Engineer: The target is a SufBD core domain protein from Candidatus Beckwithbacteria, possibly just one domain, and the binder is a 63-residue minibinder.

Target sequence: MKWQVLKPTKANYYLPVEGNLGLVILAKSGKSEIIIDLDKEGKHALILGLVDSDQQDNLELIVTTIHNAPNTHAETMIYGLVRDRAQVQIKGLIQIKKQAQRVTDFLTERILLLSDQSRAIAEPELEIEADEVRASHAATVASIDKDERFYLMSRGVTGVQAEQLIVSGFINQVINRIDDVKIRQQVCLMLKK

Starting binder: SRRIRIRDTLTARIDAASGAPELSVTVRFEAAGPPLRLEVDVRVPVDPRAREASVDVRVTPAR

Co-folded model of the target and the binder:
């Protein structure tokens, strides 16, 4: 699997899967559609999205996976943190074309609101024309668990430290899927700074 | 020919006056042609203090 990191700056990206693909998307603001095209038989893609929006950021992120060939497989995990007055919309689309038999595709979207003025929309979509498919999508939208935060604070951590623990647990579910050490370190540096 | 389309919309915000979460879930189906097996699990709390809503959709081959 070849890994790459993308911080979107354009409205549209088109990524045909030439060899098995590991993709990390780091998004904060703006509007981007990223299309991953499984147009060659037997290819696999792992697509990991991390959204970290704050201040007055407005983000619309569309991640589209298209199965155009048989025996293609993908997994997409897009996790979003939304702070301050930011508004985030995450759209994950799986398209499985008629010719794409023996396809698997799993899409997960999770968005966590960290402030009272933040807003989130998760919009997974699945469109299937083929017969032999196993596909799923899941989405969760949640606000930070104030009881968990207060519990941690009663144990002697600050409010900032309590939030950092909750956020770290949330993000690590995605970061732990990066099996390339250099890419994982690069992503951690880009997020923690 | 088959075309199945499933789109979920989950929204979240916090009501500033009450501090309570406002969560919504919409699931839309469109289907034509031969069926597939579809399982849908929707969790939307009735408790106004609840902080999370979710959807899980699984599609498998027909029997």
């Amino acid at each position: 699997m070849k890994w790459q990191v993308l911080k979107p700056t354009k409205a549209n990206y088109y990524l045909p899967v030439e060899g098995n693909l590991g993709l990390v998307i780091l998004a904060k603001s703006g509007k981007s559609e990223i299309i991953i095209d499984l147009d060659k038989e037997g290819k696999h893609a792992l697509i990991l999205g991390l959204v970290d929006s704050d201040q007055q950021d407005n983000l619309e992120l569309i991640v589209t996976t298209i199965h155009n060939a048989p025996n293609t497989h993908a997994e997409t995990m897009i996790y979003g943190l939304v702070r301050d007055r930011a508004q985030v919309q995450i759209k994950g689309l799986i398209q499985i074309k008629k010719q794409a038999q023996r396809v698997t595709d799993f899409l997960t979207e999770r968005i966590l609101l960290l402030s009272d003025q933040s807003r989130a929309i998760a919009e997974p979509e699945l469109e299937i024309e083929a017969d032999e498919v196993r596909a799923s999508h899941a989405a969760t939208v949640a606000s930070i668990d104030k009881d968990e935060r207060f519990y941690l604070m009663s144990r002697g951590v600050t409010g900032v430290q309590a939030e950092q623990l909750i956020v770290s647990g949330f993000i690590n579910q995605v970061i732990n899927r990066i099996d390339d050490v250099k890419i994982r370190q690069q992503v951690c540096l880009m997020l923690k700074k | 020919s088959r075309r199945i389309r499933i789109r979920d919309t989950l929204t979240a915000r916090i009501d500033a006056a009450s501090g309570a979460p406002e969560l919504s879930v919409t699931v839309r189906f469109e289907a034509a042609g031969p069926p597939l097996r579809l399982e849908v699990d929707v969790r939307v709390p009735v408790d106004p203090r609840a902080r999370e809503a979710s959807v899980d959709v699984r599609v498998t081959p027909a029997r």

Where is the site?

Analyst: Along two target strands. The binder's first strand pairs with target Ala120 to Ile128, and its fourth with Ala135 to Ser143. Here, residues numbered above 63 are always the target's. Every structure and binding outcome is a prediction, and none is measured. The best design so far is the template, beginning with this one.

Engineer: If Gly19 to Lys in the second strand and Leu36 to Ile in a loop were the only differences from the template, would binding stay the same?

Analyst: No, it is predicted to fall sharply. Gly19 grazes target Lys146, while lysine finds no steady partner. Leu36 rests against Ile128 and Asp131, but isoleucine only brushes that loop. The pose shifts, and binder Arg2 loses its salt bridge to Asp131.

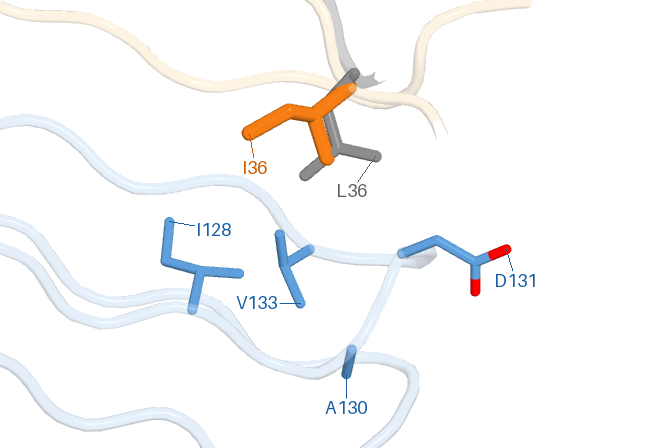
Leu36 to Ile near Ile128, Ala130 and Asp131, with the old side chain gray, the new one orange and target residues blue. Throughout, dashed lines are the polar contacts of just the one model drawn; the text counts only contacts that most of the models share.

Engineer: How do Arg2 to Leu, at the N-terminus, and Val59 to Ile, in the fourth strand, alter the interaction?

Analyst: It is greatly diminished in the prediction. Ile59 keeps valine's contacts, but uncharged Leu2 cannot replace arginine's salt bridge to Asp131 or its hydrogen bond to the Ala130 backbone. That is the likelier cause.

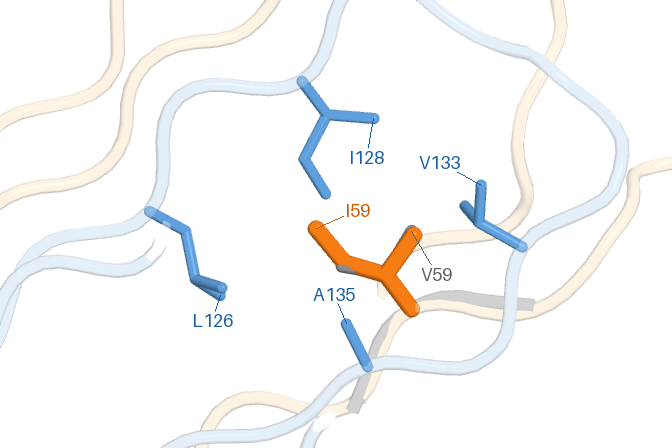
Val59 to Ile near Leu126, Ile128 and Ala135.

Engineer: Better, worse or tie for Ile4 to Ala with Arg5 to Asn, both in the first strand?

Analyst: Far worse, as modelled. Position 4 loses its backbone bond to Ile128, and neutral Asn5 gives up the salt bridge to Glu125. The pose moves and binder Ile6 unpairs from Leu126, suggesting that this end of the strand loosens.

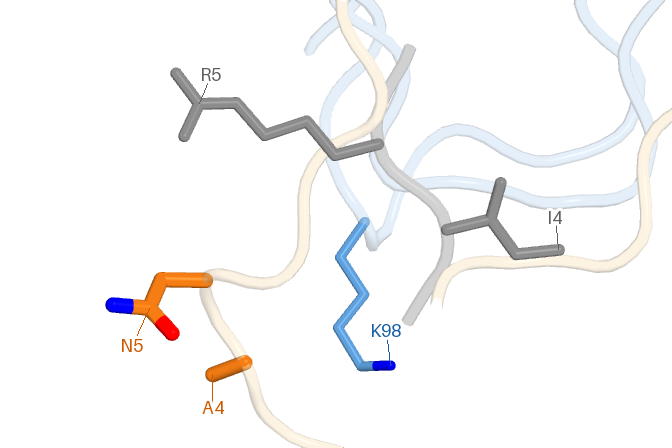
Ile4 to Ala and Arg5 to Asn with target Lys98, the old binder overlaid on the new pose.

Engineer: Would binding hold with Thr11 to Leu in the first strand and Ser54 to Gln in the fourth?

Analyst: No, a large decrease is expected. The small originals lie against Ile121 and Thr140 respectively, and neither longer replacement preserves that fit. Arg2 also lets go of Asp131.

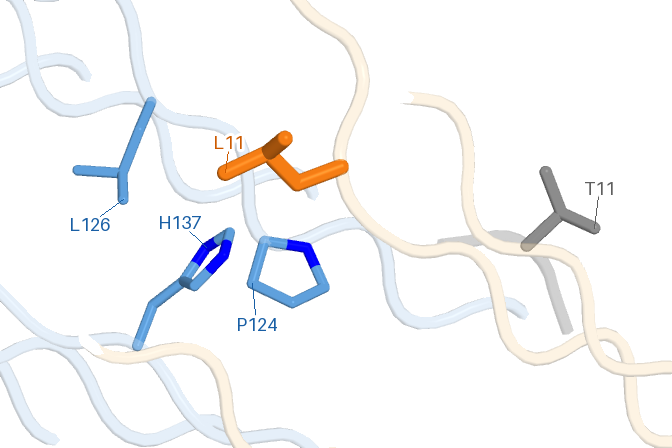
Thr11 to Leu with Pro124, Leu126 and His137, the old binder overlaid on the new pose.

Engineer: What do Leu10 to Met and Thr11 to Ile, in the first strand, do to the interaction?

Analyst: They are predicted to weaken it greatly. Met10 retains leucine's contacts and adds Thr140, while Ile11 still meets Ile121, so local packing offers no explanation. The visible loss is distant, between Arg2 and Asp131.

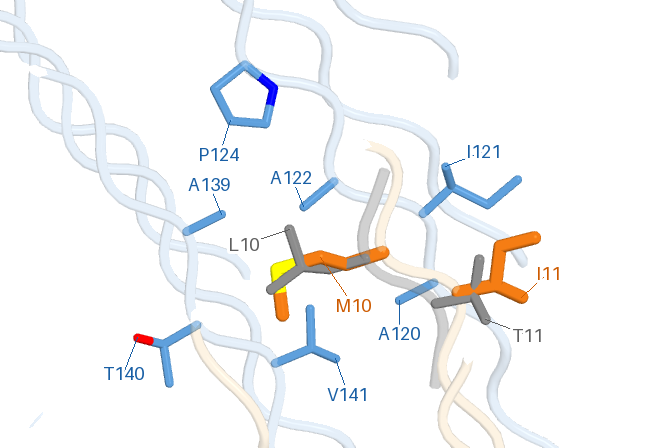
Leu10 to Met and Thr11 to Ile near Ile121, Ala122, Ala139, Thr140 and Val141.

Engineer: How would you tag Arg2 to Tyr with Ser54 to Tyr?

Analyst: Much worse, by prediction. Tyr2 has no positive charge to offer Asp131 and hardly reaches it. Tyr54 leans on Ala138 instead of Thr140, perhaps because the ring cannot fit where serine does.

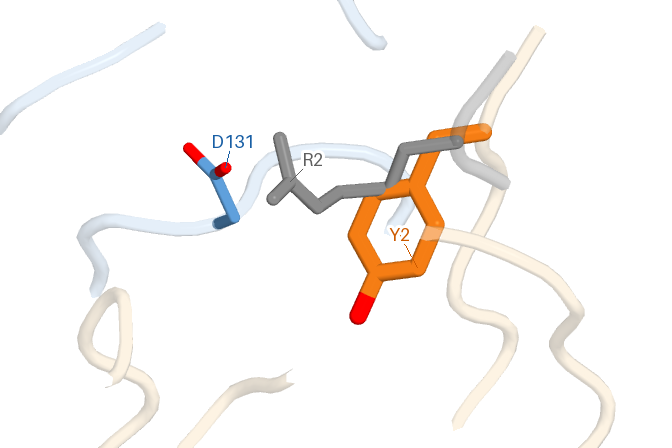
Arg2 to Tyr beside Asp131, the old binder overlaid on the new pose.

Engineer: Is binding unchanged by Ile4 to Val plus Arg51 to Tyr, in the loop before the fourth strand?

Analyst: No, computed binding drops steeply. Val4 stays paired with Ile128, but Tyr51 loses arginine's salt bridge to Asp145 and bonds to the backbone of Val141 instead of Ser143. Binder Ala53 likewise moves from Val141 to Ala139, so the strand slips out of its original register.

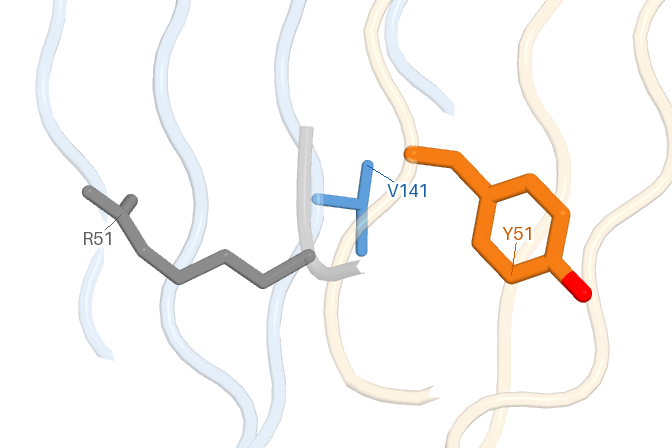
Arg51 to Tyr beside Val141, the old binder overlaid on the new pose.

Engineer: How does the interaction respond to Arg7 to Phe and Ile14 to Ala in the first strand?

Analyst: The prediction has it diminished. Phe7 still touches Glu125 but forfeits the salt bridge to Glu123, and binder Thr9 loses its hydrogen bond there too. Ala14 keeps the Asp116 contact. An aromatic ring probably suits these glutamates less than arginine does.

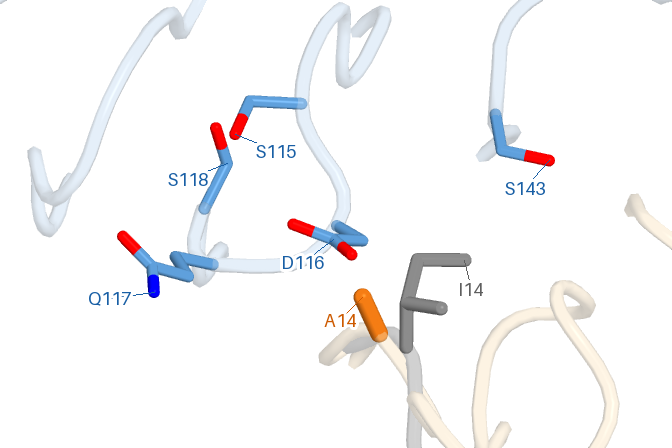
Ile14 to Ala near Ser115, Asp116 and Ser143.

Engineer: Better, worse or tie for the loop substitutions Leu36 to Phe and Arg51 to Lys?

Analyst: Worse, as modelled. Phe36 leaves Ile128 and Asp131. Lys51 keeps the charge, yet loses both Ser143 and Asp145, so charge alone seems insufficient there.

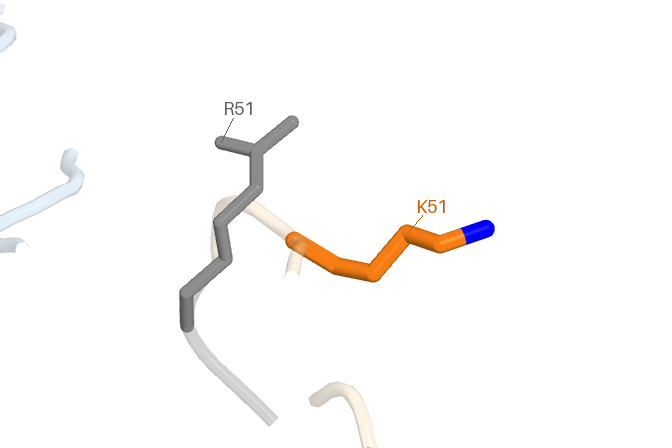
Arg51 to Lys, the old binder overlaid on the new pose, with no target residue close enough to draw.

Engineer: Would binding stay level with Asp8 to Trp in the first strand and Glu52 to Phe in the fourth?

Analyst: No, it is expected to decrease greatly. Trp8 spreads onto Ala138 and Ala139 but loses aspartate's hydrogen bond to His137. Phe52 keeps Thr140 and drops Ala142. Extra bulk apparently does not make up for those losses.

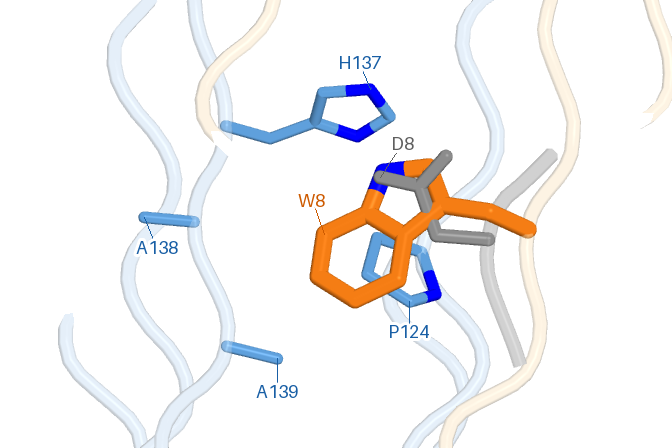
Asp8 to Trp near Pro124, His137, Ala138 and Ala139.

Engineer: How do Ile4 to Leu and Asp8 to Ser, in the first strand, affect the interaction?

Analyst: It is predicted to be enhanced, and this design becomes the template. Leu4 stays paired with Ile128, and Ser8 keeps the contacts with Pro124 and His137. Elsewhere, Arg7 gains a salt bridge to Glu125, and Leu10 and Val55 add packing. Removing a negative charge near an acidic strand may help, though neither substitution is isolated.

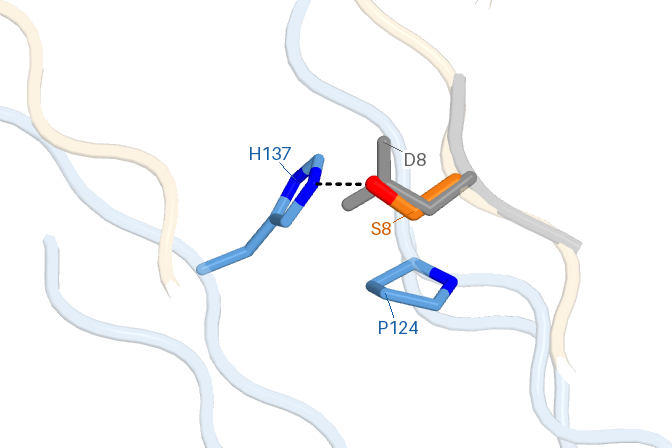
Asp8 to Ser beside Pro124 and His137.

Engineer: What is the tag for Ser8 to Asp with Ala12 to Leu, further along that strand?

Analyst: Worse, in the prediction. Asp8 makes the same contacts as serine but restores the charge. Leu12 extends alanine's packing on Leu113 and Val141 to Ala142 and Ser143, while Ile6 leaves His137 and Leu10 leaves Thr140.

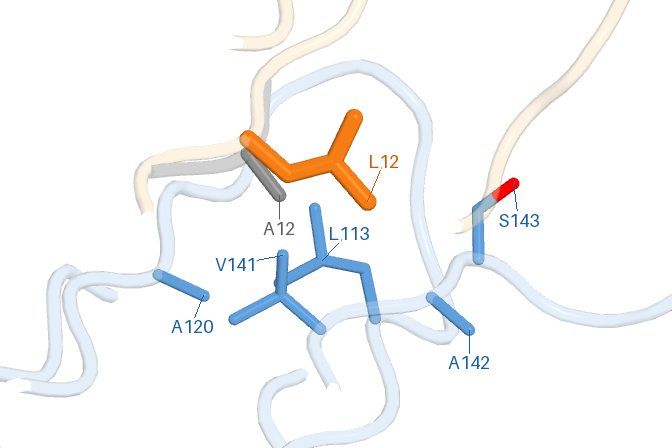
Ala12 to Leu among Leu113, Val141, Ala142 and Ser143.

Engineer: With Leu36 to Met and Glu52 to Asp, would binding remain the same?

Analyst: Yes, about the same is expected, so the template stays. Flexible Met36 holds Ile128 and trades Asp131 for Glu129 and Ala130. Asp52 preserves glutamate's charge and its contacts with Thr140 and Ala142.

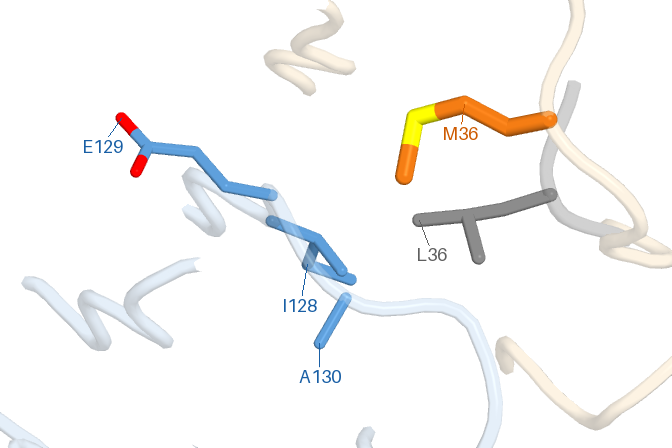
Leu36 to Met near Ile128, Glu129 and Ala130, the old binder overlaid on the new pose.

Engineer: How do Thr9 to Ala, in the first strand, and Leu36 to Ile alter the interaction?

Analyst: Modelled binding is greatly diminished. Ala9 lacks the hydroxyl that bonds to Glu123, and Ile36 again loses Ile128. Branching next to the backbone may suit position 36 poorly, but isoleucine never appears there as a lone substitution.

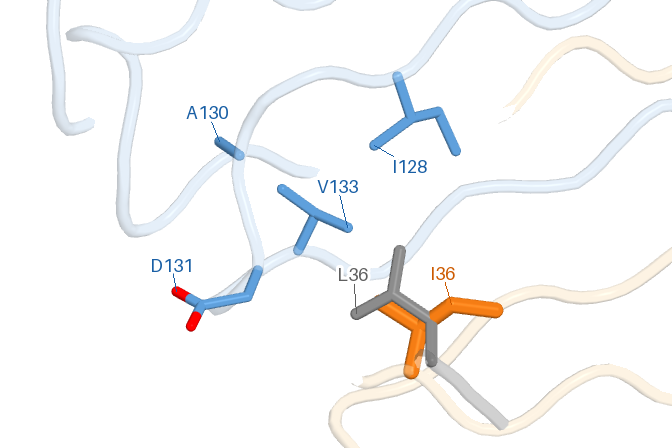
Leu36 to Ile near Ile128, Ala130 and Asp131.

Engineer: Better, worse or tie for Ala12 to Leu with Ile14 to Leu?

Analyst: Roughly a predicted tie, leaving the template in place. Leu12 again reaches Ala142 and Ser143, Leu14 still meets Asp116, and Arg51 switches its salt bridge from Asp145 to Asp116. Since Leu12 is tolerated here, Asp8 looks the likelier cause of that earlier decline.

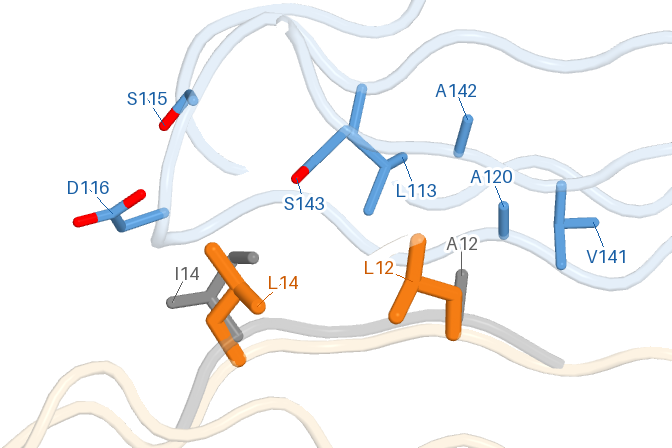
Ala12 to Leu and Ile14 to Leu near Leu113, Asp116, Val141 and Ser143.

Engineer: Would binding be the same with Ala53 to Lys and Thr60 to Arg in the fourth strand?

Analyst: No, it is predicted to increase, making this the template. Lys53 keeps alanine's backbone bond to Val141. Arg60 lies against Arg134, which threonine only grazes. Its long side chain may add packing, and positive charge may suit this largely acidic site, but the two contributions cannot be separated.

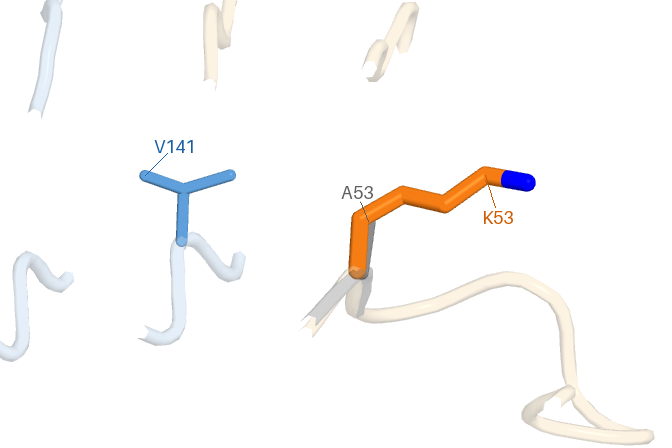
Ala53 to Lys beside Val141.

Engineer: Which design is best overall?

Analyst: That one, carrying Ile4 to Leu, Asp8 to Ser, Ala53 to Lys and Thr60 to Arg. It is predicted to bind far better than the start, with a confidently modelled interface.

Final binder: SRRLRIRSTLTARIDAASGAPELSVTVRFEAAGPPLRLEVDVRVPVDPRAREKSVDVRVRPAR

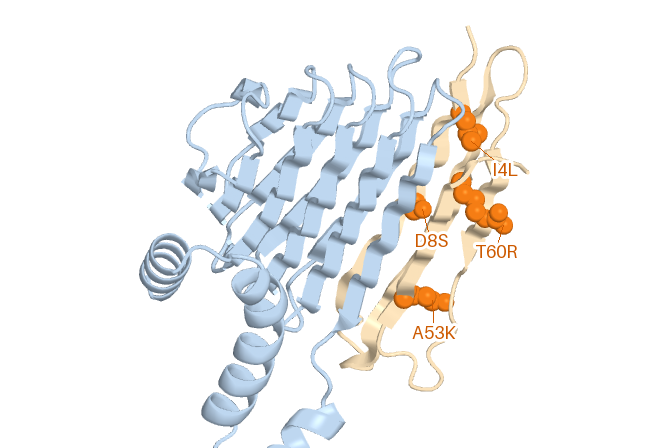
The final complex, with the target pale blue, the binder pale orange and side chains that differ from the start as orange spheres.

Engineer: What does this target want from a binder?

Analyst: The predictions favor two strands held in register, with binder positions 4, 6, 8, 10 and 12 pairing with one target strand, and 51, 53, 55, 57 and 59 with the other. They favor arginines at 2, 5, 7 and 51, facing target Asp131, Glu125, Glu123 and Asp145. Small hydroxyl side chains suit 8, 9 and 54, beside His137, Glu123 and Thr140. Aliphatic ones suit 4, 6, 10 and 59, with leucine or methionine at 36, while lysine at 53 and arginine at 60 do well together.

Designs fare worse when they replace those arginines, put isoleucine at 36, or introduce aromatic rings at the positions tried. Because the substitutions all come in pairs, each single-position preference remains an inference.